The target is a DUF3106 domain-containing protein from Stenotrophomonas.

Target sequence: MGALGLNIPACAWEQLSEAQRESLLAPLRDRWNSADAGQRQRMLSHGQRWQTMSPEERDKARRGLRRFEHMSPEQREQARALFGQMRELPPAQRDALRERWSQMTPEQRKDWVRDNPPPAKPR

Starting binder: DEFVEGVVEEAVKIYEQSGDPEEVFKFFGILIDLMSPETKRRIKEALKESGRDDVLYAAETAFIMFDQ

Modelled complex:
Amino acid sequence: MGALGLNIPACAWEQLSEAQRESLLAPLRDRWNSADAGQRQRMLSHGQRWQTMSPEERDKARRGLRRFEHMSPEQREQARALFGQMRELPPAQRDALRERWSQMTPEQRKDWVRDNPPPAKPR
Amino acid sequence: DEFVEGVVEEAVKIYEQSGDPEEVFKFFGILIDLMSPETKRRIKEALKESGRDDVLYAAETAFIMFDQ
């Protein structure tokens, strides 16, 4: 457990040095200092909601974040294609697309994205 | 419901500040495991009633992608 034997991935926050904690927190501090008042209020509101979550709810949120961070380029393309179609479809057809998508195989989803490509990102 | 109202308010603020529907999609994807089917319905209804269709579309995309 000594300093050289510390397992950083398994280490609790309180076991980190002040320098290590500062290194992890500095990007957040810099984001806050560069944010306008509206951005700062949103950051505080997000933090307050996190503080009211139960341990189980926080676990689910952490899993959701990891799921998003590990999305493949293909999954991101699928999401962009779906979003593009959702913007064009009336409500009943949006519900129908959701149902169809849930029943598609991976190959059928690839075919659907080929036939319904995401719009070019406007710049 | 305080959770529903908080989610809707935050999603709208994210879109208004970023202009990027992927940031809204990310936000919903992070929280989707916390949402019952009733909660998702109420969020969609609140977004519909507010006239925030672009945020609604991003929420529906997240529900499709992660609701399994």

All structures and binding outcomes here were predicted by computation, and none was measured.

Round one combined E10L, L34I and F66I. In the starting binder, E10 on helix 1 formed a salt bridge with target R49, L34 on helix 2 lay against target M53, E57 and K60, and F66 on helix 4 met target R67, F68 and M71. In silico, this looked like a downgrade. The variant could not be placed reliably, so neither the lost charge nor either reshaped side chain could be singled out.

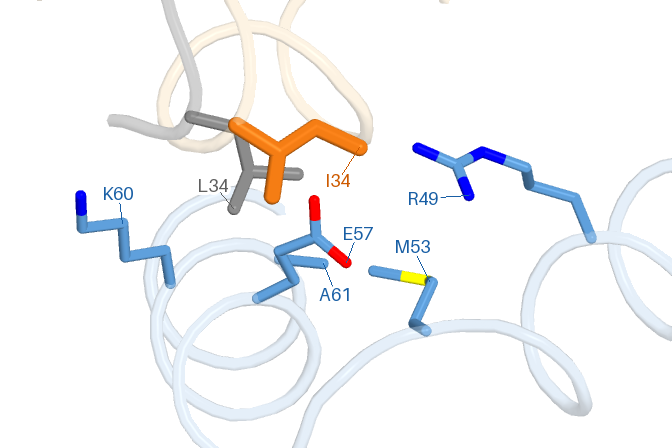
L34I near target R49, M53, E57, K60 and A61, with the old side chain gray, the new one orange and the target's residues blue. Here and below, any dashes link polar atoms that lie close in one sampled model; the description keeps to bonds found in a majority of the models.

Round two tried Q17M, E22A and Y57H. Binder Q17 only grazed target R42, as E22 did target R76 and R80, whereas Y57 on helix 4 nestled among target F83, M86, R87 and R94. The variant was predicted to perform worse than the starting design, which remained the incumbent. Its pose was uncertain. I suspected the tyrosine, which had the most contact to lose, but the swaps were not separated.

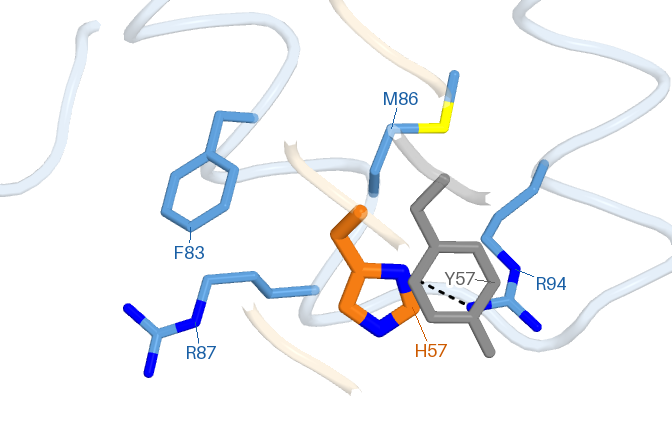
Y57H with target F83, M86, R87 and R94.

Round three made G29A on helix 2, where the glycine's backbone hydrogen-bonded to target R67. Predicted binding was far stronger, and this became the incumbent. Alanine kept that bond, while binder D53 gained a salt bridge to target R94 and binder E60 settled against target M86. Alanine favors a helix much more than glycine does, so it probably steadied helix 2 while remaining small enough to fit.

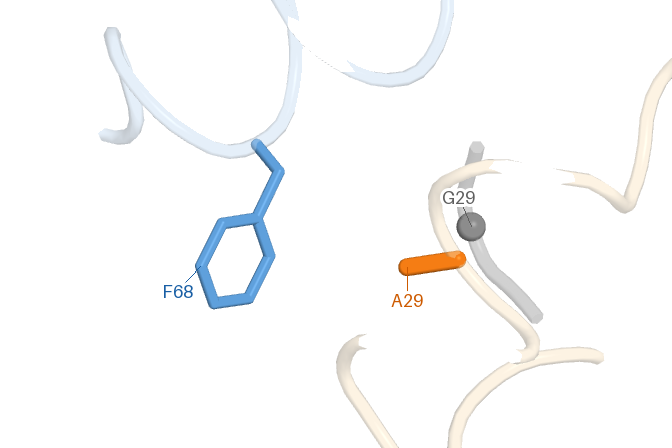
G29A beside target F68.

Round four made I30A, trimming a helix 2 side chain that rested on target G64 and L65. The binder was predicted to hold the target far less firmly, and the swap was dropped. No trustworthy pose emerged, though the loss of hydrophobic bulk was a plausible cause in this background.

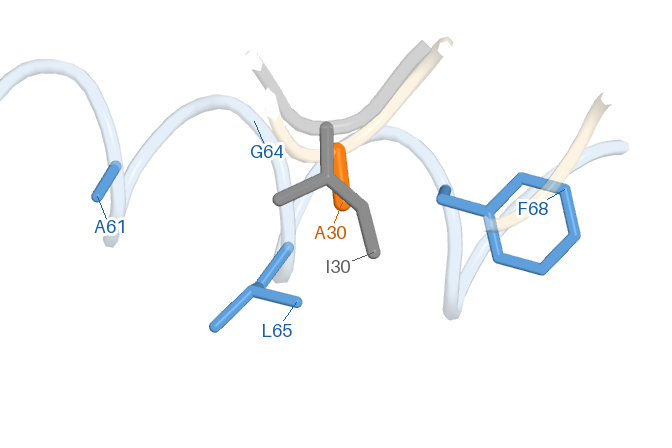
I30A with target A61, G64, L65 and F68.

Round five tested F66I alone, replacing the ring that lay against target R67 and M71. The calculation showed a large regression from the incumbent. Isoleucine kept R67 but lost M71. Binder F25 also lost target F83, and both contacts gained in round three disappeared; new ones, including a salt bridge from binder D54 to target R87, did not compensate. The shorter, branched side chain apparently could not span this patch.

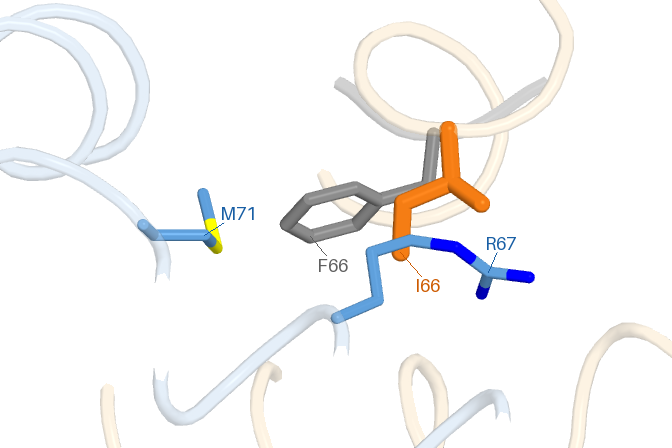
F66I with target R67 and M71.

Round six made A29P, at the binder residue whose backbone bonded to target R67. The predicted affinity trailed the incumbent's by a wide margin, and the complex could not be modelled with confidence. Proline lacks the amide hydrogen that a helix needs, so it likely distorted helix 2 where alanine had supported it.

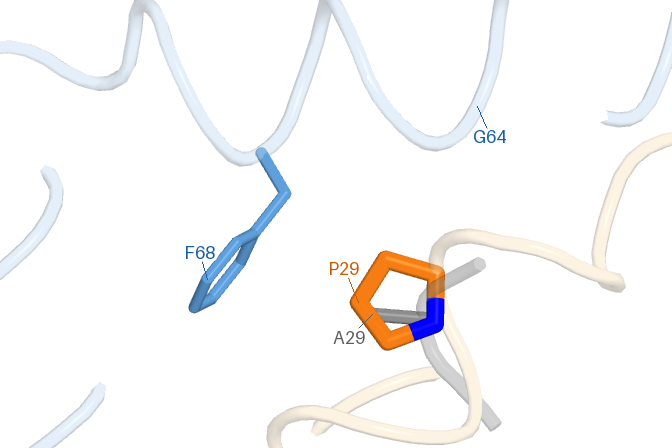
A29P near target G64 and F68.

Round seven combined P21F, E22K and F66M. Binder P21 and E22 both touched target F83, and F66 met target R67 and M71. Computationally it looked like a wash, so the incumbent stayed. F21 spread across target A79, R80 and F83, while K22 found no lasting partner. M66 retained both of the ring's contacts and added a backbone hydrogen bond to R67, although binder A29 lost its own. A long, flexible methionine seemed able to cover the patch, but gains and losses among the swaps may have cancelled.

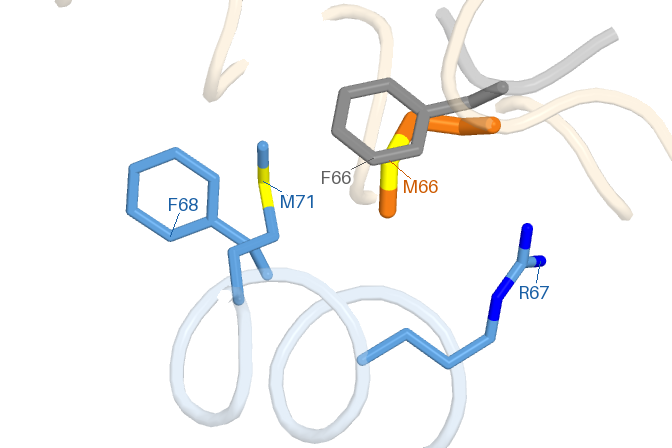
F66M with target R67, F68 and M71.

Round eight made F25V on helix 2, where the ring touched target F68 and F83. The variant was predicted to perform worse than the incumbent. Valine reached only target A79, and the binder shifted. Its E9 and E22 gained salt bridges to target R42 and R76, but its D53 and E60 lost contacts around target M86 and R94. Valine was probably too small to fill the space between the target's aromatic rings.

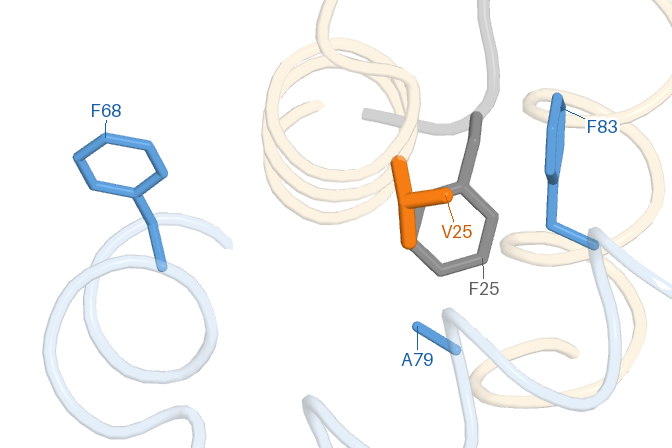
F25V with target F68, A79 and F83.

Round nine made D54E on helix 4, where the aspartate had no persistent contact with the target. Predicted binding was stronger, and the swap was carried forward. E54 formed a salt bridge with target R87. Binder E60 gained one with target R98 and T61 met target A79, although the bridge from binder D53 and the contact of F25 with target F83 were lost. The extra methylene probably brought the charge within easier reach of the arginine, and glutamate also suits a helix better.

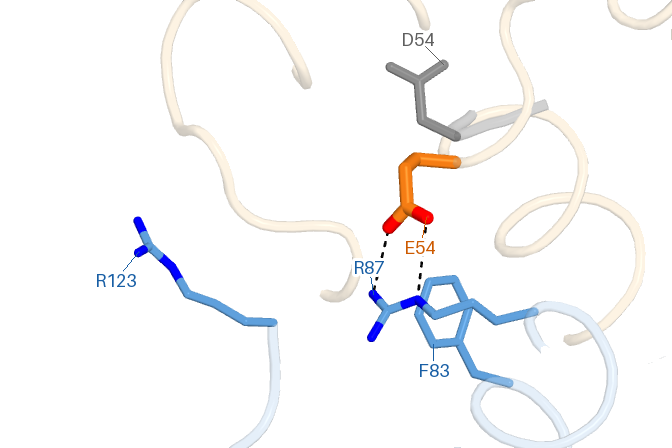
D54E with target F83, R87 and R123, the old binder laid onto the new pose.

Round ten tried I30A on the new incumbent, whose isoleucine leaned on target L65. The binder was predicted to grip the target much less firmly. Alanine still touched L65, so the contacts alone did not explain the drop; a thinner hydrophobic contact may have mattered in this setting.

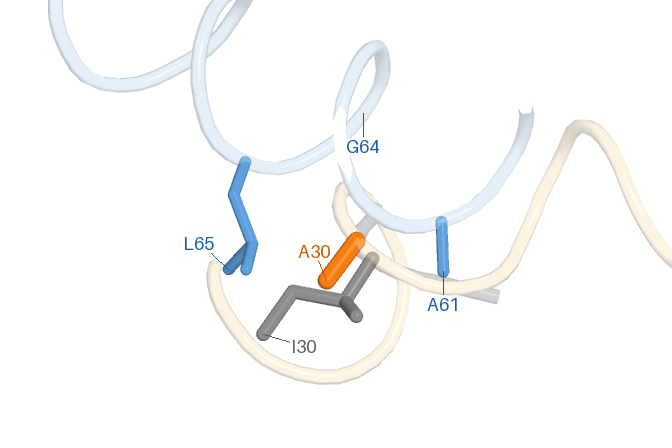
I30A with target A61, G64 and L65.

Round eleven made F66Q, again changing the binder's ring beside target R67 and M71. This was a large predicted regression. Glutamine held no stable contact, and binder E60 lost its bridge to target R98. Glutamine is about as long as methionine but polar, which suggested that this position needed grease as well as reach.

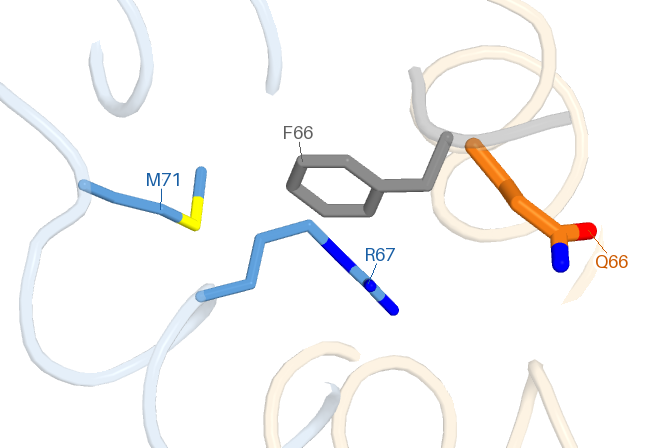
F66Q with target R67 and M71.

Round twelve combined K26R, L34E and A58T. Binder K26 lay against target F68, L34 against target M53, E57 and K60, and A58 against target F83. The computed affinity fell far below the incumbent's. R26 kept F68, but T58 only brushed F83. E34 formed a salt bridge with K60 while giving up M53 and E57, and the bridge from binder E60 to target R98 was lost. Putting polar groups into two nonpolar contacts probably cost more than the new ion pair returned.

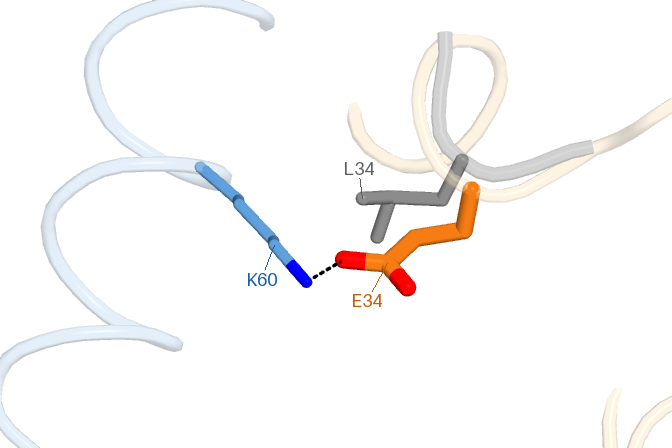
L34E with target K60, the old binder laid onto the new pose.

Round thirteen isolated K26R, at the helix 2 lysine touching target F68. In silico it made no real difference, and the lysine stayed. Arginine kept the contact, as one long, positively charged side chain might for another. The bridge from binder E60 to target R98 vanished here too, so it seemed dispensable, and the previous round's drop pointed toward L34E, A58T or both.

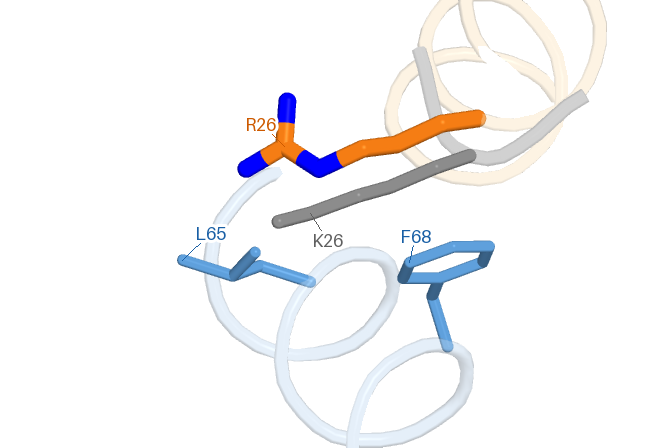
K26R with target L65 and F68.

Round fourteen brought together E9D, F25S and A58V. Binder E9 paired with target R42, F25 touched target F68, M71 and A79, and A58 sat on target F83. The variant was predicted to perform worse than the incumbent. D9 lost its partner and S25 scarcely reached F68, while V58 kept F83. Binder A29 lost its bond to target R67, though E10 gained one to target H46. Removing the ring at 25 was a likely cause, in line with F25V, but was not isolated here.

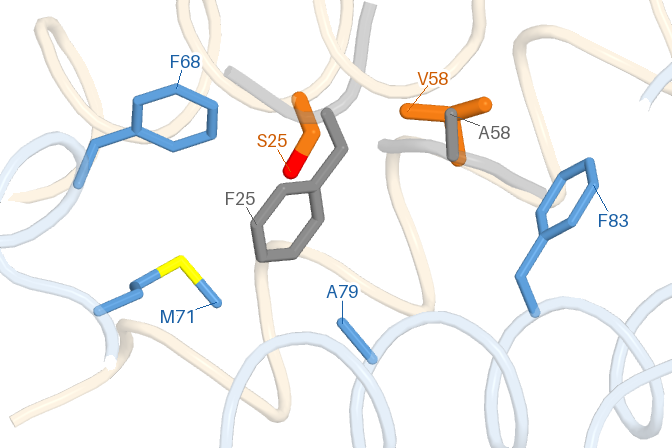
F25S and A58V with target F68, M71, A79 and F83.

Round fifteen combined I30A, A58V and E60L. Binder I30 touched target L65 and A58 target F83, while E60 bridged to target R94 and R98 but also sat near the like charge of target D95. Predicted binding was stronger, and all three swaps entered the incumbent. A30 and V58 kept their partners, and L60 lay against target M86. Binder K26 gained target L65, and binder E22 met target F68 and traded its salt bridge from target R80 to R76. Leucine may have helped by replacing a conflicted charge with a hydrophobic contact, and valine by covering more of F83, but neither was tested alone. Since I30A had twice been very costly by itself, its effect seemed to be outweighed or altered by its companions.

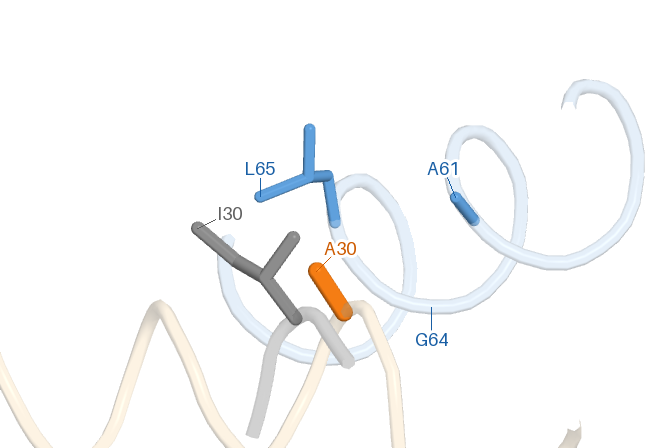
I30A with target A61, G64 and L65.

Round sixteen made L34F, where the binder's leucine rested on target E57 and K60. The binder was predicted to hold the target less firmly. The ring added target A61, and binder I32 and D33 made new contacts, but binder K26 and A30 both lost target L65 and E22 lost its bridge to target R76. The bulkier side chain probably disturbed the seating of the rest of helix 2.

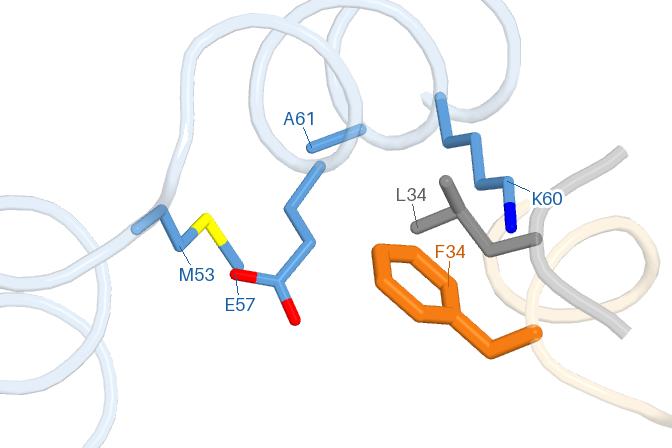
L34F with target M53, E57, K60 and A61.

Round seventeen combined F27Y, L31Q and Y57E. Binder F27 and L31 both lay against target W50, while Y57 touched target F83, M86, R87 and R94 and hydrogen-bonded to R94. The models showed a steep regression from the incumbent. Y27 and Q31 both let go of W50, binder E57 kept only salt bridges to target R94 and R98, and the pose moved. Hydrophobic contact had been lost on both helices, and the new charge pairs apparently could not replace it.

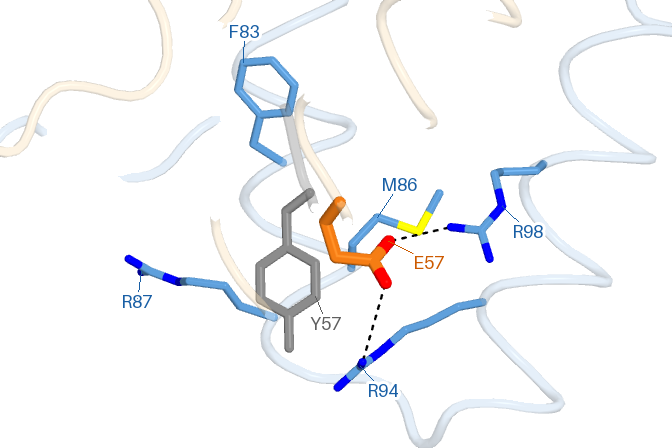
Y57E with target F83, M86, R87, R94 and R98.

Round eighteen made Y57E alone, removing the binder's ring from among target F83, M86, R87 and R94. The predicted affinity trailed the incumbent's badly, and no dependable pose was found. This swap was thus enough for a large loss. Despite the neighboring arginines, the site seemed to need a broad aromatic face more than a negative charge.

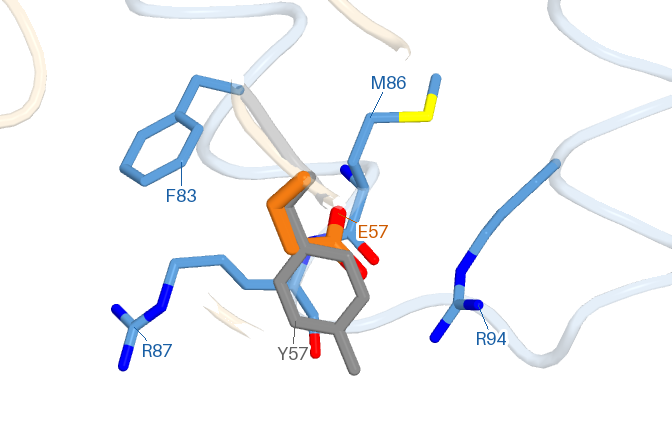
Y57E with target F83, M86, R87 and R94, the variant laid onto the earlier design's pose.

The best design was the incumbent from round fifteen, carrying G29A, I30A, D54E, A58V and E60L. It was predicted to bind far better than the start, with a confidently modelled interface.

Final binder: DEFVEGVVEEAVKIYEQSGDPEEVFKFFAALIDLMSPETKRRIKEALKESGRDEVLYVALTAFIMFDQ

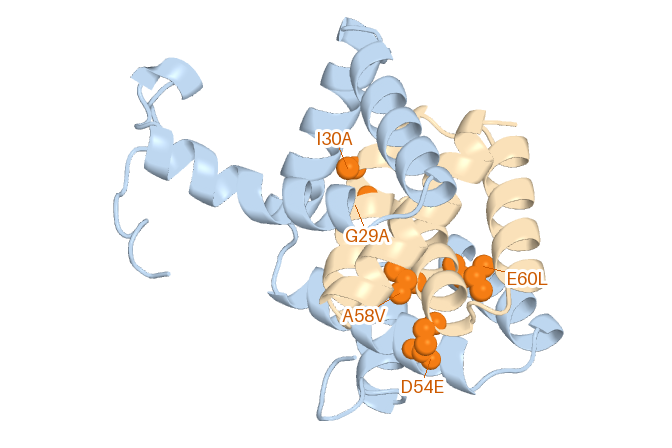
The whole final complex, with the target pale blue, the binder pale orange and the side chains that differ from the start as orange spheres.

The predictions favored a largely hydrophobic interface carried by binder helices 2 and 4. On helix 2, they favored phenylalanine at 25 against target F68, M71 and A79, alanine at 29 beside target R67 and F68, and leucine at 34, with either lysine or arginine at 26. Binder F27 and L31 covered target W50, though neither was varied alone. On helix 4, they favored tyrosine at 57 among target F83, M86, R87 and R94, glutamate at 54 to reach target R87, and a long nonpolar residue at 66, phenylalanine or possibly methionine, for target R67 and M71. Binder V58 and L60 were favored as a set with A30, while the untested T61, I64 and M65 covered the target around A79, L82 and W101.

The models argued against glycine or proline at binder position 29, small side chains at 25, isoleucine or glutamine at 66, a bulky ring at 34, and trimming I30 on its own. They also disfavored glutamate at 57: on this arginine-rich target, a salt bridge was predicted to help where a side chain had been idle, but not at the price of a well-seated aromatic ring.